User: The target is the DUF6593 domain-containing protein from Tulosesus angulatus.

Target sequence: MEFILTTGDPCNANYCLTSGDVTQVIYRTHSPFRFKNPVATIEKIVLPQNHEDVVDMQDEFSLSARIEFNVWRPHKSRVALGYGVPRSTDEIFRPGGWGWYGVDYLCTGPSDGREYKWRVYRKKVTLFLNSTPKILVAKFHRRHRRPPRQASFEILEEGVHMVDFIVMGFVYMELLRKERERRSH

Starting minibinder: MREQETRMRIGGKEYKTRLEVEGDKAYLEVQADSPEEIRDVAARLRRVSREPEFIQMMNVILGILASRYAIREVIEGNVVRFELVPIEAQ

A model of the two together, with the target as the first chain:
């Protein structure tokens, strides 16, 4: 599946799915511009509840994840899934090595228990199943003008069972990539 | 306060949509400005509803892994209602 992003910034965009001439916004991301320790939010389209006569105007989006990014110590960043208790990102994303290829972060799939690897290298953010050989699970396609291309986030068949987790991980990895880029030169 | 980034874009126009879950079924409602317009919307959705991309879209929204959906539609006035019953292959 391929999410089309409304901006070139994964941390401040609508994530849309399209089928033919039908388009639906699935996620909304927001991160404040250049504050110390920004808080990023990921909202997801919700289903209306039919249980009771709740007359509140219900936002059709609800919080999917909240990321308290620590600029000085990124591994001390915290993430909350939904409205849950924040957890340290070093409990979810472990160091997986680094070198000329960039930096790797390991995580465990929440529903399958398998090990996955995020690779952050220059402008690239990619997710693999940490197998031999590695299997591509998700890839970010940056926006460019020639030829014209909107930014997109592609999730392959190997990732479709954990889309919410992958989107959360992607936003966090993009925050890490931006911080590394800022510190470099 | 209501923030609506959830309108569905169909054939280049945005429509007010509603998605509901009842038991093991989901409902997609789309509202148009006229009965003539809703018939066009229904035809477009019917065509799209069998595409893998639409199945994936519904799966992400519903948080499930259906291989396809059994679909029934009802049109009343300027509203179409699609009943979506997930089918797990295998």
């Amino acid at each position: 599946m391929e999410f089309i992003l409304t901006t070139g910034d994964p941390c401040n965009a609508n994530y849309c799915l399209t089928s033919g001439d039908v388009t639906q916004v699935i996620y909304r991301t927001h991160s404040p511009f250049r504050f110390k320790n920004p808080v990023a939010t990921i909202e997801k389209i919700v289903l209306p509840q039919n249980h009771e006569d709740v007359v509140d105007m219900q936002d059709e989006f609800s919080l999917s994840a909240r990321i308290e990014f620590n600029v000085w110590r990124p591994h001390k960043s915290r993430v909350a899934l939904g409205y849950g208790v924040p957890r340290s990102t070093d409990e979810i994303f472990r160091p997986g090595g680094w070198g000329w290829y960039g930096v790797d972060y390991l995580c465990t799939g929440p529903s399958d228990g398998r090990e996955y690897k995020w690779r952050v290298y220059r402008k690239k953010v990619t997710l693999f199943l940490n197998s031999t050989p590695k299997i591509l699970v998700a890839k970010f396609h940056r926006r460019h003008r020639r030829p014209p291309r909107q930014a997109s986030f592609e999730i392959l068949e190997e990732g479709v069972h954990m889309v919410d987790f992958i989107v959360m991980g992607f936003v966090y990895m993009e925050l890490l990539r931006k911080e590394r880029e800022r510190r470099s030169h | 306060m209501r923030e609506q980034e959830t309108r569905m874009r169909i054939g280049g126009k945005e429509y007010k949509t509603r998605l509901e879950v009842e038991g093991d079924k989901a409902y997609l409602e789309v509202q148009a400005d006229s009965p003539e317009e809703i018939r066009d919307v229904a035809a477009r959705l019917r065509r799209v509803s069998r595409e893998p991309e639409f199945i994936q879209m519904m799966n992400v929204i519903l948080g499930i892994l259906a291989s396809r959906y059994a679909i029934r539609e009802v049109i009343e006035g300027n509203v179409v209602r699609f009943e979506l019953v997930p089918i797990e292959a295998q």

All structures and binding changes here are computed predictions, unconfirmed by measurement.

The first round mutates the binder with Q56->I in helix 2 and L65->W in a loop. Q56 touches target M1, and L65 meets target V160 and H161. Does the binder attach better?

Model: No, it is predicted to attach far less well, so the starting design remains the incumbent. No reliable pose emerges. Tryptophan may be too bulky, but either mutation could be responsible.

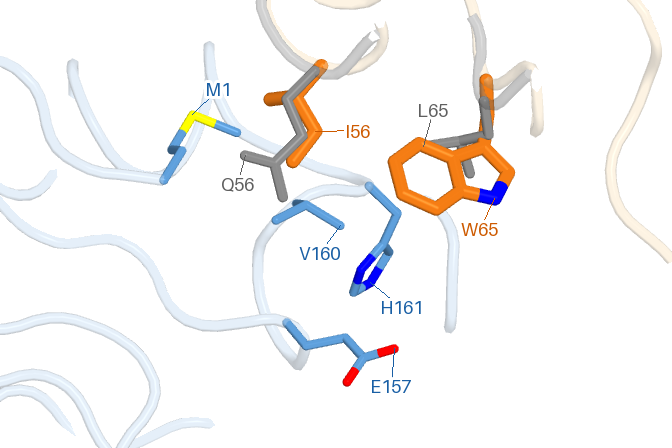
Q56->I and L65->W near target M1, V160 and H161, with old side chains gray, new ones orange and target residues blue. Here and below, any dashes link polar atoms that lie close in one sampled model; the text goes by what most predictions agree on, which may be fewer bonds.

User: E5, in strand 1, has no steady target contact. Is E5->W likely to reinforce the interaction?

Model: No, it is likely left as is, and the incumbent stays. Tryptophan only grazes target E60, probably burying little surface, while binder L45 loses target V22.

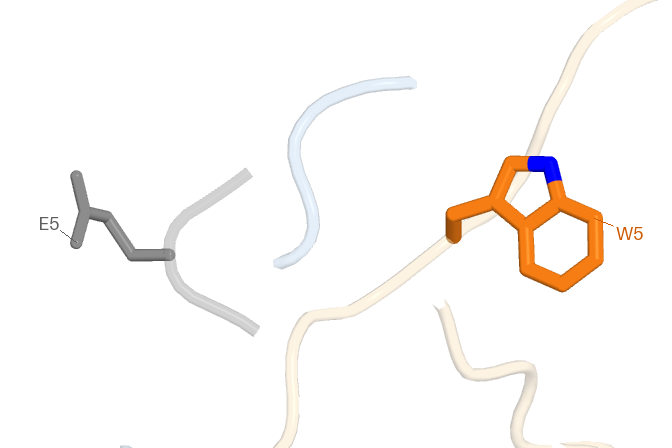
E5->W, with the old binder overlaid on the new pose and no target residue close enough to draw.

User: Loop residue E51 brushes target S19, and Q56 touches target M1. True or false: E51->F with Q56->T would boost affinity.

Model: False; predicted affinity goes down. F51 rests against target G20 and T56 keeps M1. These contacts don't explain the drop.

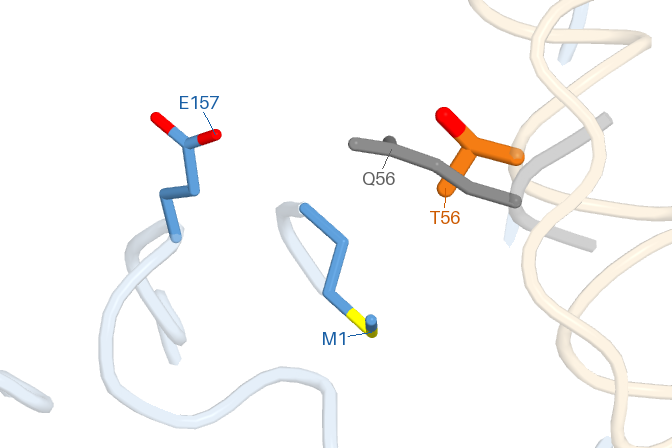
Q56->T beside target M1 and E157.

User: M57, in helix 2, lies against target L17, T18 and Q24. Does the binder attach better after M57->R?

Model: No, predicted attachment is much weaker, with no dependable pose. Arginine probably forces a charge into a sheltered spot that suits methionine's flexible, nonpolar chain.

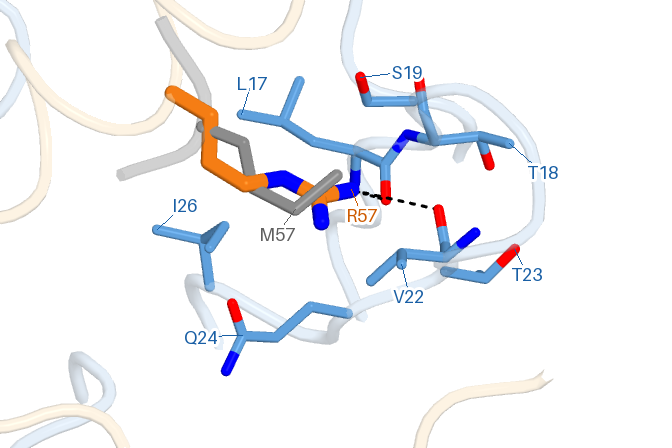
M57->R among target L17, T18, V22 and Q24.

User: Loop residue G11 hydrogen-bonds to target D21, backbone to backbone, and R44 in helix 1 forms a salt bridge with it. Are G11->H and R44->K likely to reinforce the interaction?

Model: No, it is likely undermined severely, and the pose becomes uncertain. Histidine may disfavor a backbone shape that glycine allows, or the shorter lysine may reach D21 poorly.

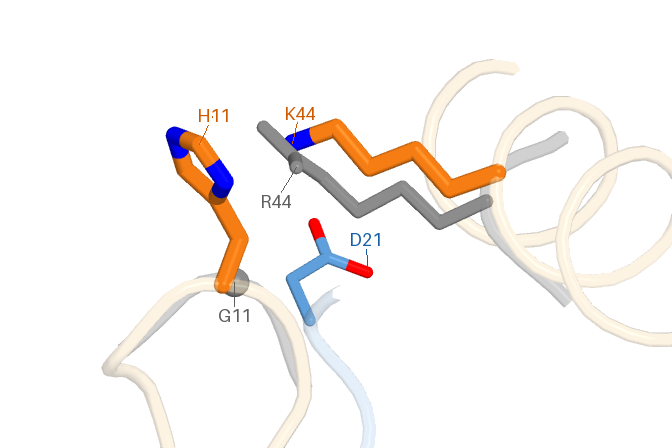
G11->H and R44->K around target D21.

User: E22, in strand 2, has no steady target contact, while Q56 touches target M1. True or false: E22->T with Q56->Y would boost affinity.

Model: False; computed affinity falls. T22 stays unengaged and Y56 keeps M1. Binder R2 and Q4 gain contacts, but binder V21 loses target L47, L45 loses target V22, and R47 loses its salt bridge to target D21. That trade may be unfavorable.

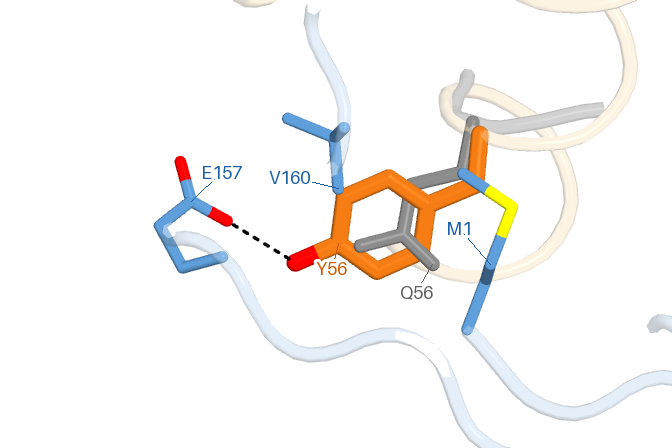
Q56->Y near target M1, E157 and V160.

User: R7, in strand 1, grazes target Q24, and L65 meets target V160 and H161. Do R7->K and L65->N improve attachment?

Model: No, the binder is predicted to attach less well. K7 gains a backbone hydrogen bond with Q24, but N65 only skims V160, and binder L45 loses target V22. The lost nonpolar contact may outweigh the new bond.

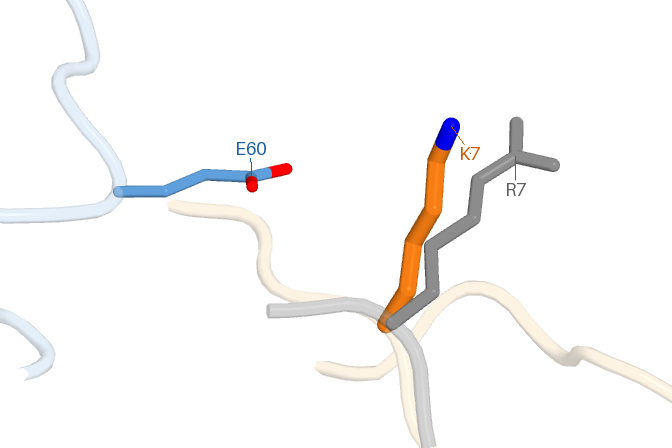
R7->K beside target E60.

User: G11 bonds to the backbone of target D21, and V48 in helix 1 sits against target S19 and V22. Are G11->R and V48->Y likely to reinforce the interaction?

Model: No, it is likely badly undermined, and no convincing pose forms. Both mutations add bulk beside the same stretch of target, so crowding is plausible at either site.

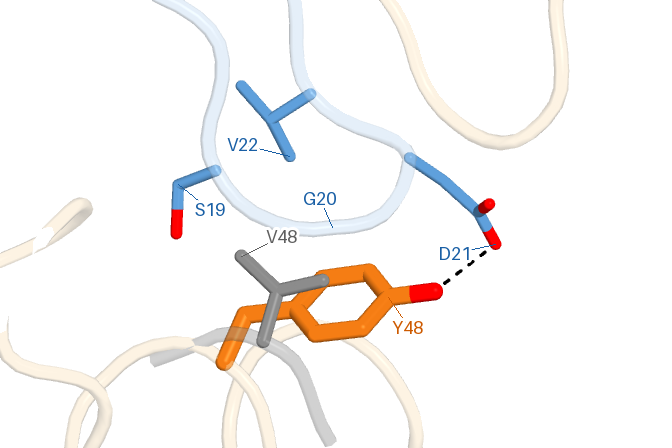
V48->Y beside target S19, G20, D21 and V22.

User: R2, in strand 1, lightly touches the target's M57 and Q58. True or false: R2->E would boost affinity.

Model: False; predicted affinity drops. E2 finds no steady partner, and binder R47 loses its bridge to target D21. Nearby acidic target residues, including E60, may repel the glutamate.

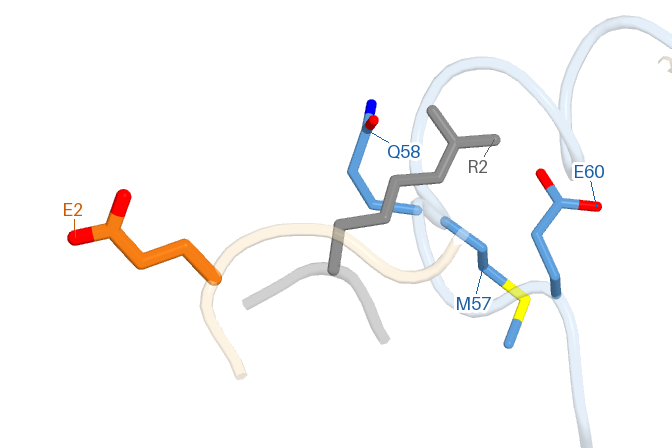
R2->E near target M57, Q58 and E60.

User: E20, in strand 2, brushes target P48, and V48 meets target S19 and V22. Does the binder attach better with E20->L and V48->I?

Model: No, modelled attachment weakens. Both keep their partners, but binder L45 loses target V22 and L62 loses target L47. The larger isoleucine might hold the helix away, though its effect isn't isolated.

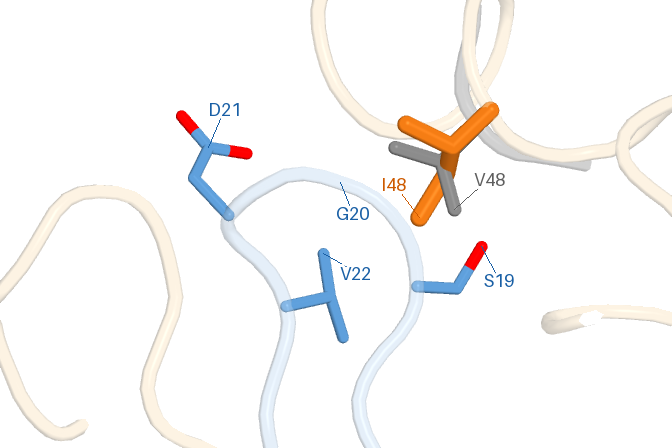
V48->I beside target S19, G20, D21 and V22.

User: In strand 1, E5 lacks a steady contact, and R9 pairs its backbone with that of target T23. Are E5->P and R9->L likely to reinforce the interaction?

Model: Yes, it is likely reinforced, and this becomes the incumbent. L9 keeps the backbone bond and also leans on T23, while P5 grazes target Q58 and D59. The pose shifts: binder M8 and E51 gain hydrogen bonds to target Q24 and G20, respectively, while T6 loses target I45 and R47 loses target D21. Leucine covering threonine's methyl group may help, but neither mutation earns the credit alone.

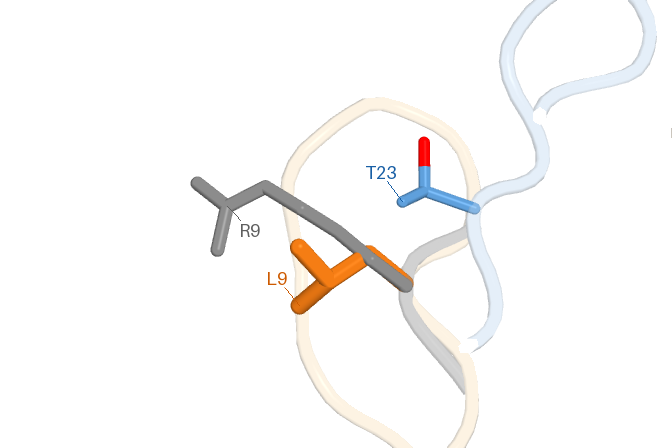
R9->L beside target T23.

User: V48 rests on target S19 and V22. True or false: V48->A would boost affinity.

Model: True, predicted affinity goes up, and the mutation is carried forward. A48 keeps both contacts and adds a backbone hydrogen bond with S19, although binder M8 and E51 lose hydrogen bonds. A smaller side chain probably lets the helix settle closer, consistent with the setbacks in rounds containing isoleucine or tyrosine here.

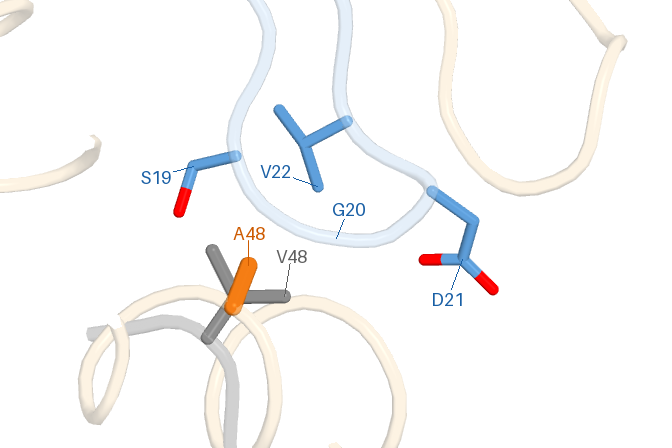
V48->A beside target S19, G20, D21 and V22.

User: E22 now brushes target H51. Does E22->L make the binder attach better?

Model: No, it is predicted to attach about as before, so the incumbent stands. L22 meets target E52, while binder M57 loses target Q24 and V60 loses target V163. Gain and loss may cancel.

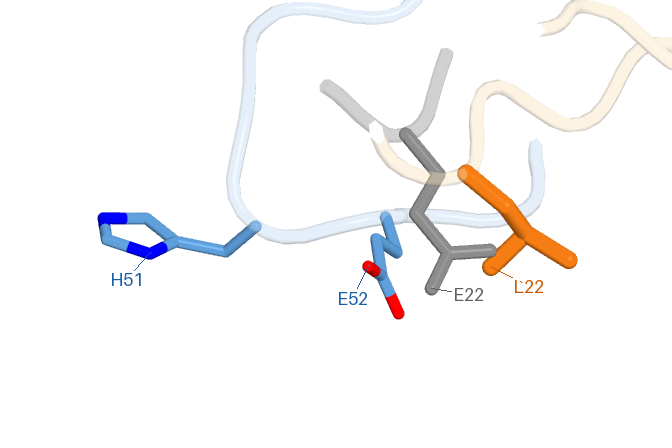
E22->L near target H51 and E52.

User: E53, in helix 2, touches target S19, and L65 meets target V160 and H161. Are E53->D and L65->F likely to reinforce the interaction?

Model: No, it is likely undermined. D53 keeps S19, but F65 holds only H161, and binder M57 and V60 again lose target Q24 and V163. The rigid ring may fit less well than leucine, though aspartate could also weaken the helix.

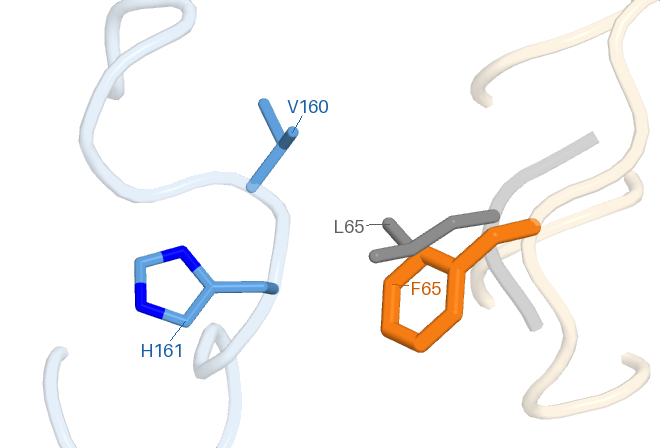
L65->F beside target V160 and H161.

User: In strand 1, Q4 now touches the target's T6 and N14, and P5 grazes target N14 and V25. True or false: Q4->L with P5->E would boost affinity.

Model: True, computed affinity rises, giving a new incumbent. The pose shifts, with L4 against target I45 and L47 and the restored E5 skimming target E60. Binder R2 gains target L47 and Q49, and binder T6 hydrogen-bonds to target Q24. Binder M8, R18 and V60 lose links to target V22, V54 and K44, respectively. Leucine plausibly suits this nonpolar patch, but removing proline may also help the strand.

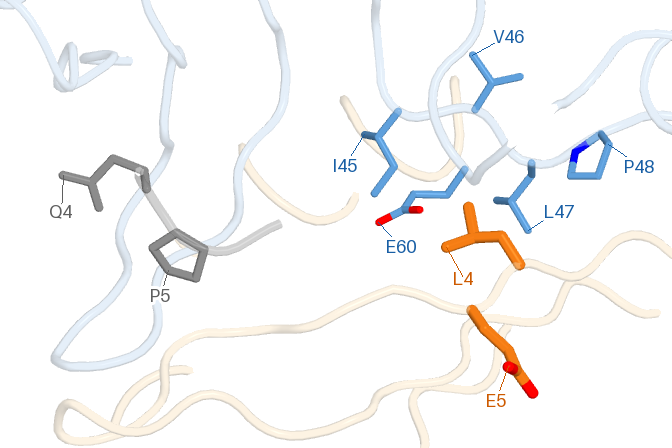
Q4->L and P5->E near target I45, L47 and E60, with the old binder overlaid on the new pose.

User: G11 bonds to the backbone of target D21, and V21 in binder strand 2 touches target L47. Does attachment improve with G11->P and V21->L?

Model: No, it is predicted to be far poorer, with no trustworthy pose. Proline restricts the backbone and has no amide hydrogen to donate. Every G11 replacement has coincided with such a collapse, suggesting glycine's shape matters, though each came with another mutation.

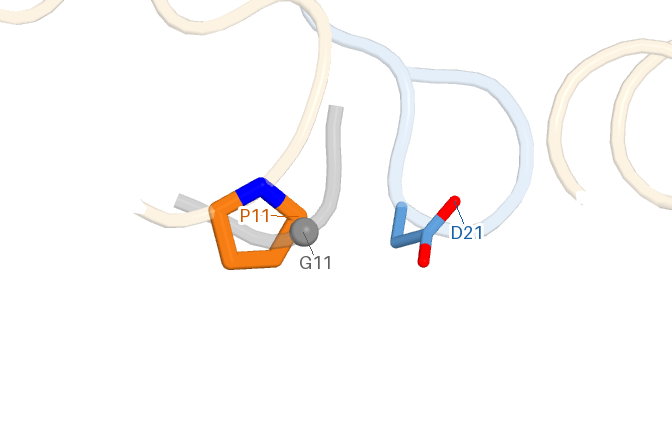
G11->P beside target D21.

User: M8, in strand 1, lies against target Q24, and E51 brushes target S19 and G20. Are M8->L and E51->S likely to reinforce the interaction?

Model: No, it is likely left as is, and the incumbent stays. L8 touches target V22 as well as Q24, and S51 hydrogen-bonds to S19. Binder M57 loses V22, perhaps offsetting those gains.

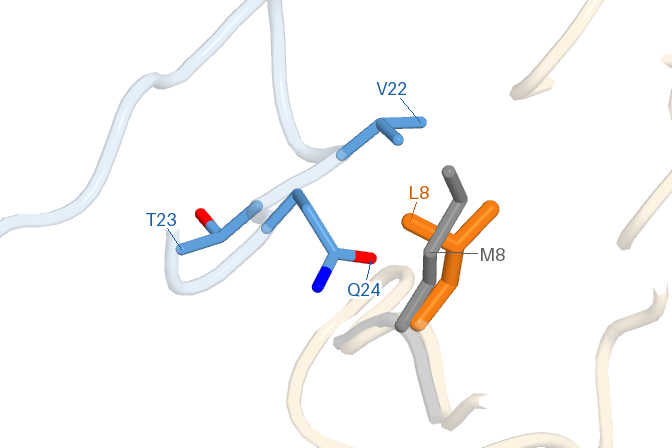
M8->L near target V22, T23 and Q24.

User: Which design is best overall, and what does this target want?

Model: The best is the incumbent established by Q4->L and P5->E: MRELETRMLIGGKEYKTRLEVEGDKAYLEVQADSPEEIRDVAARLRRASREPEFIQMMNVILGILASRYAIREVIEGNVVRFELVPIEAQ

It differs from the start by Q4->L, R9->L and V48->A. Its predicted binding is far better, and its modelled interface is confident.

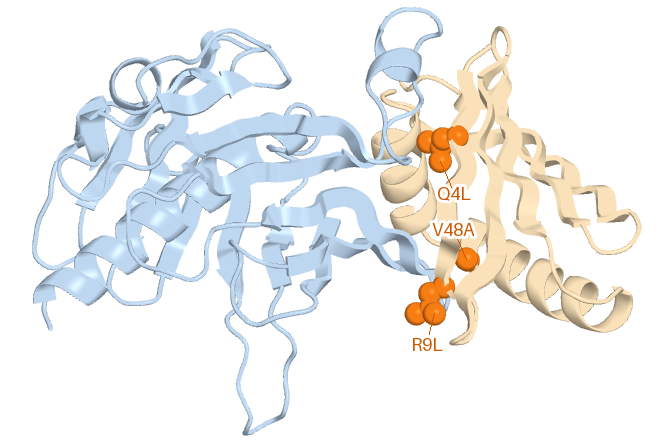
The whole final complex, with the target pale blue, the binder pale orange and side chains that differ from the start as orange spheres.

The predictions favor a binder that grips target S19 through Q24. Binder L9 and G11 bond to the backbones of target T23 and D21, while R44 supplies a positive charge for D21. Position 48 favors a small side chain, with alanine the clearest individually supported gain. Binder A48 and F54 make backbone hydrogen bonds with target S19.

Nonpolar side chains carry much of the rest: binder L4 on target I45 and L47, I10 and L45 on target V22, and M57, V60 and I61 across target L17, Q24 and I26. Binder T6 adds a small polar group that bonds to target Q24 and E60.

The predictions argue against arginine at binder position 57 and glutamate at position 2. More tentatively, since these mutations came in pairs, they favor keeping G11, Q56 and L65 and avoiding bulk at position 48.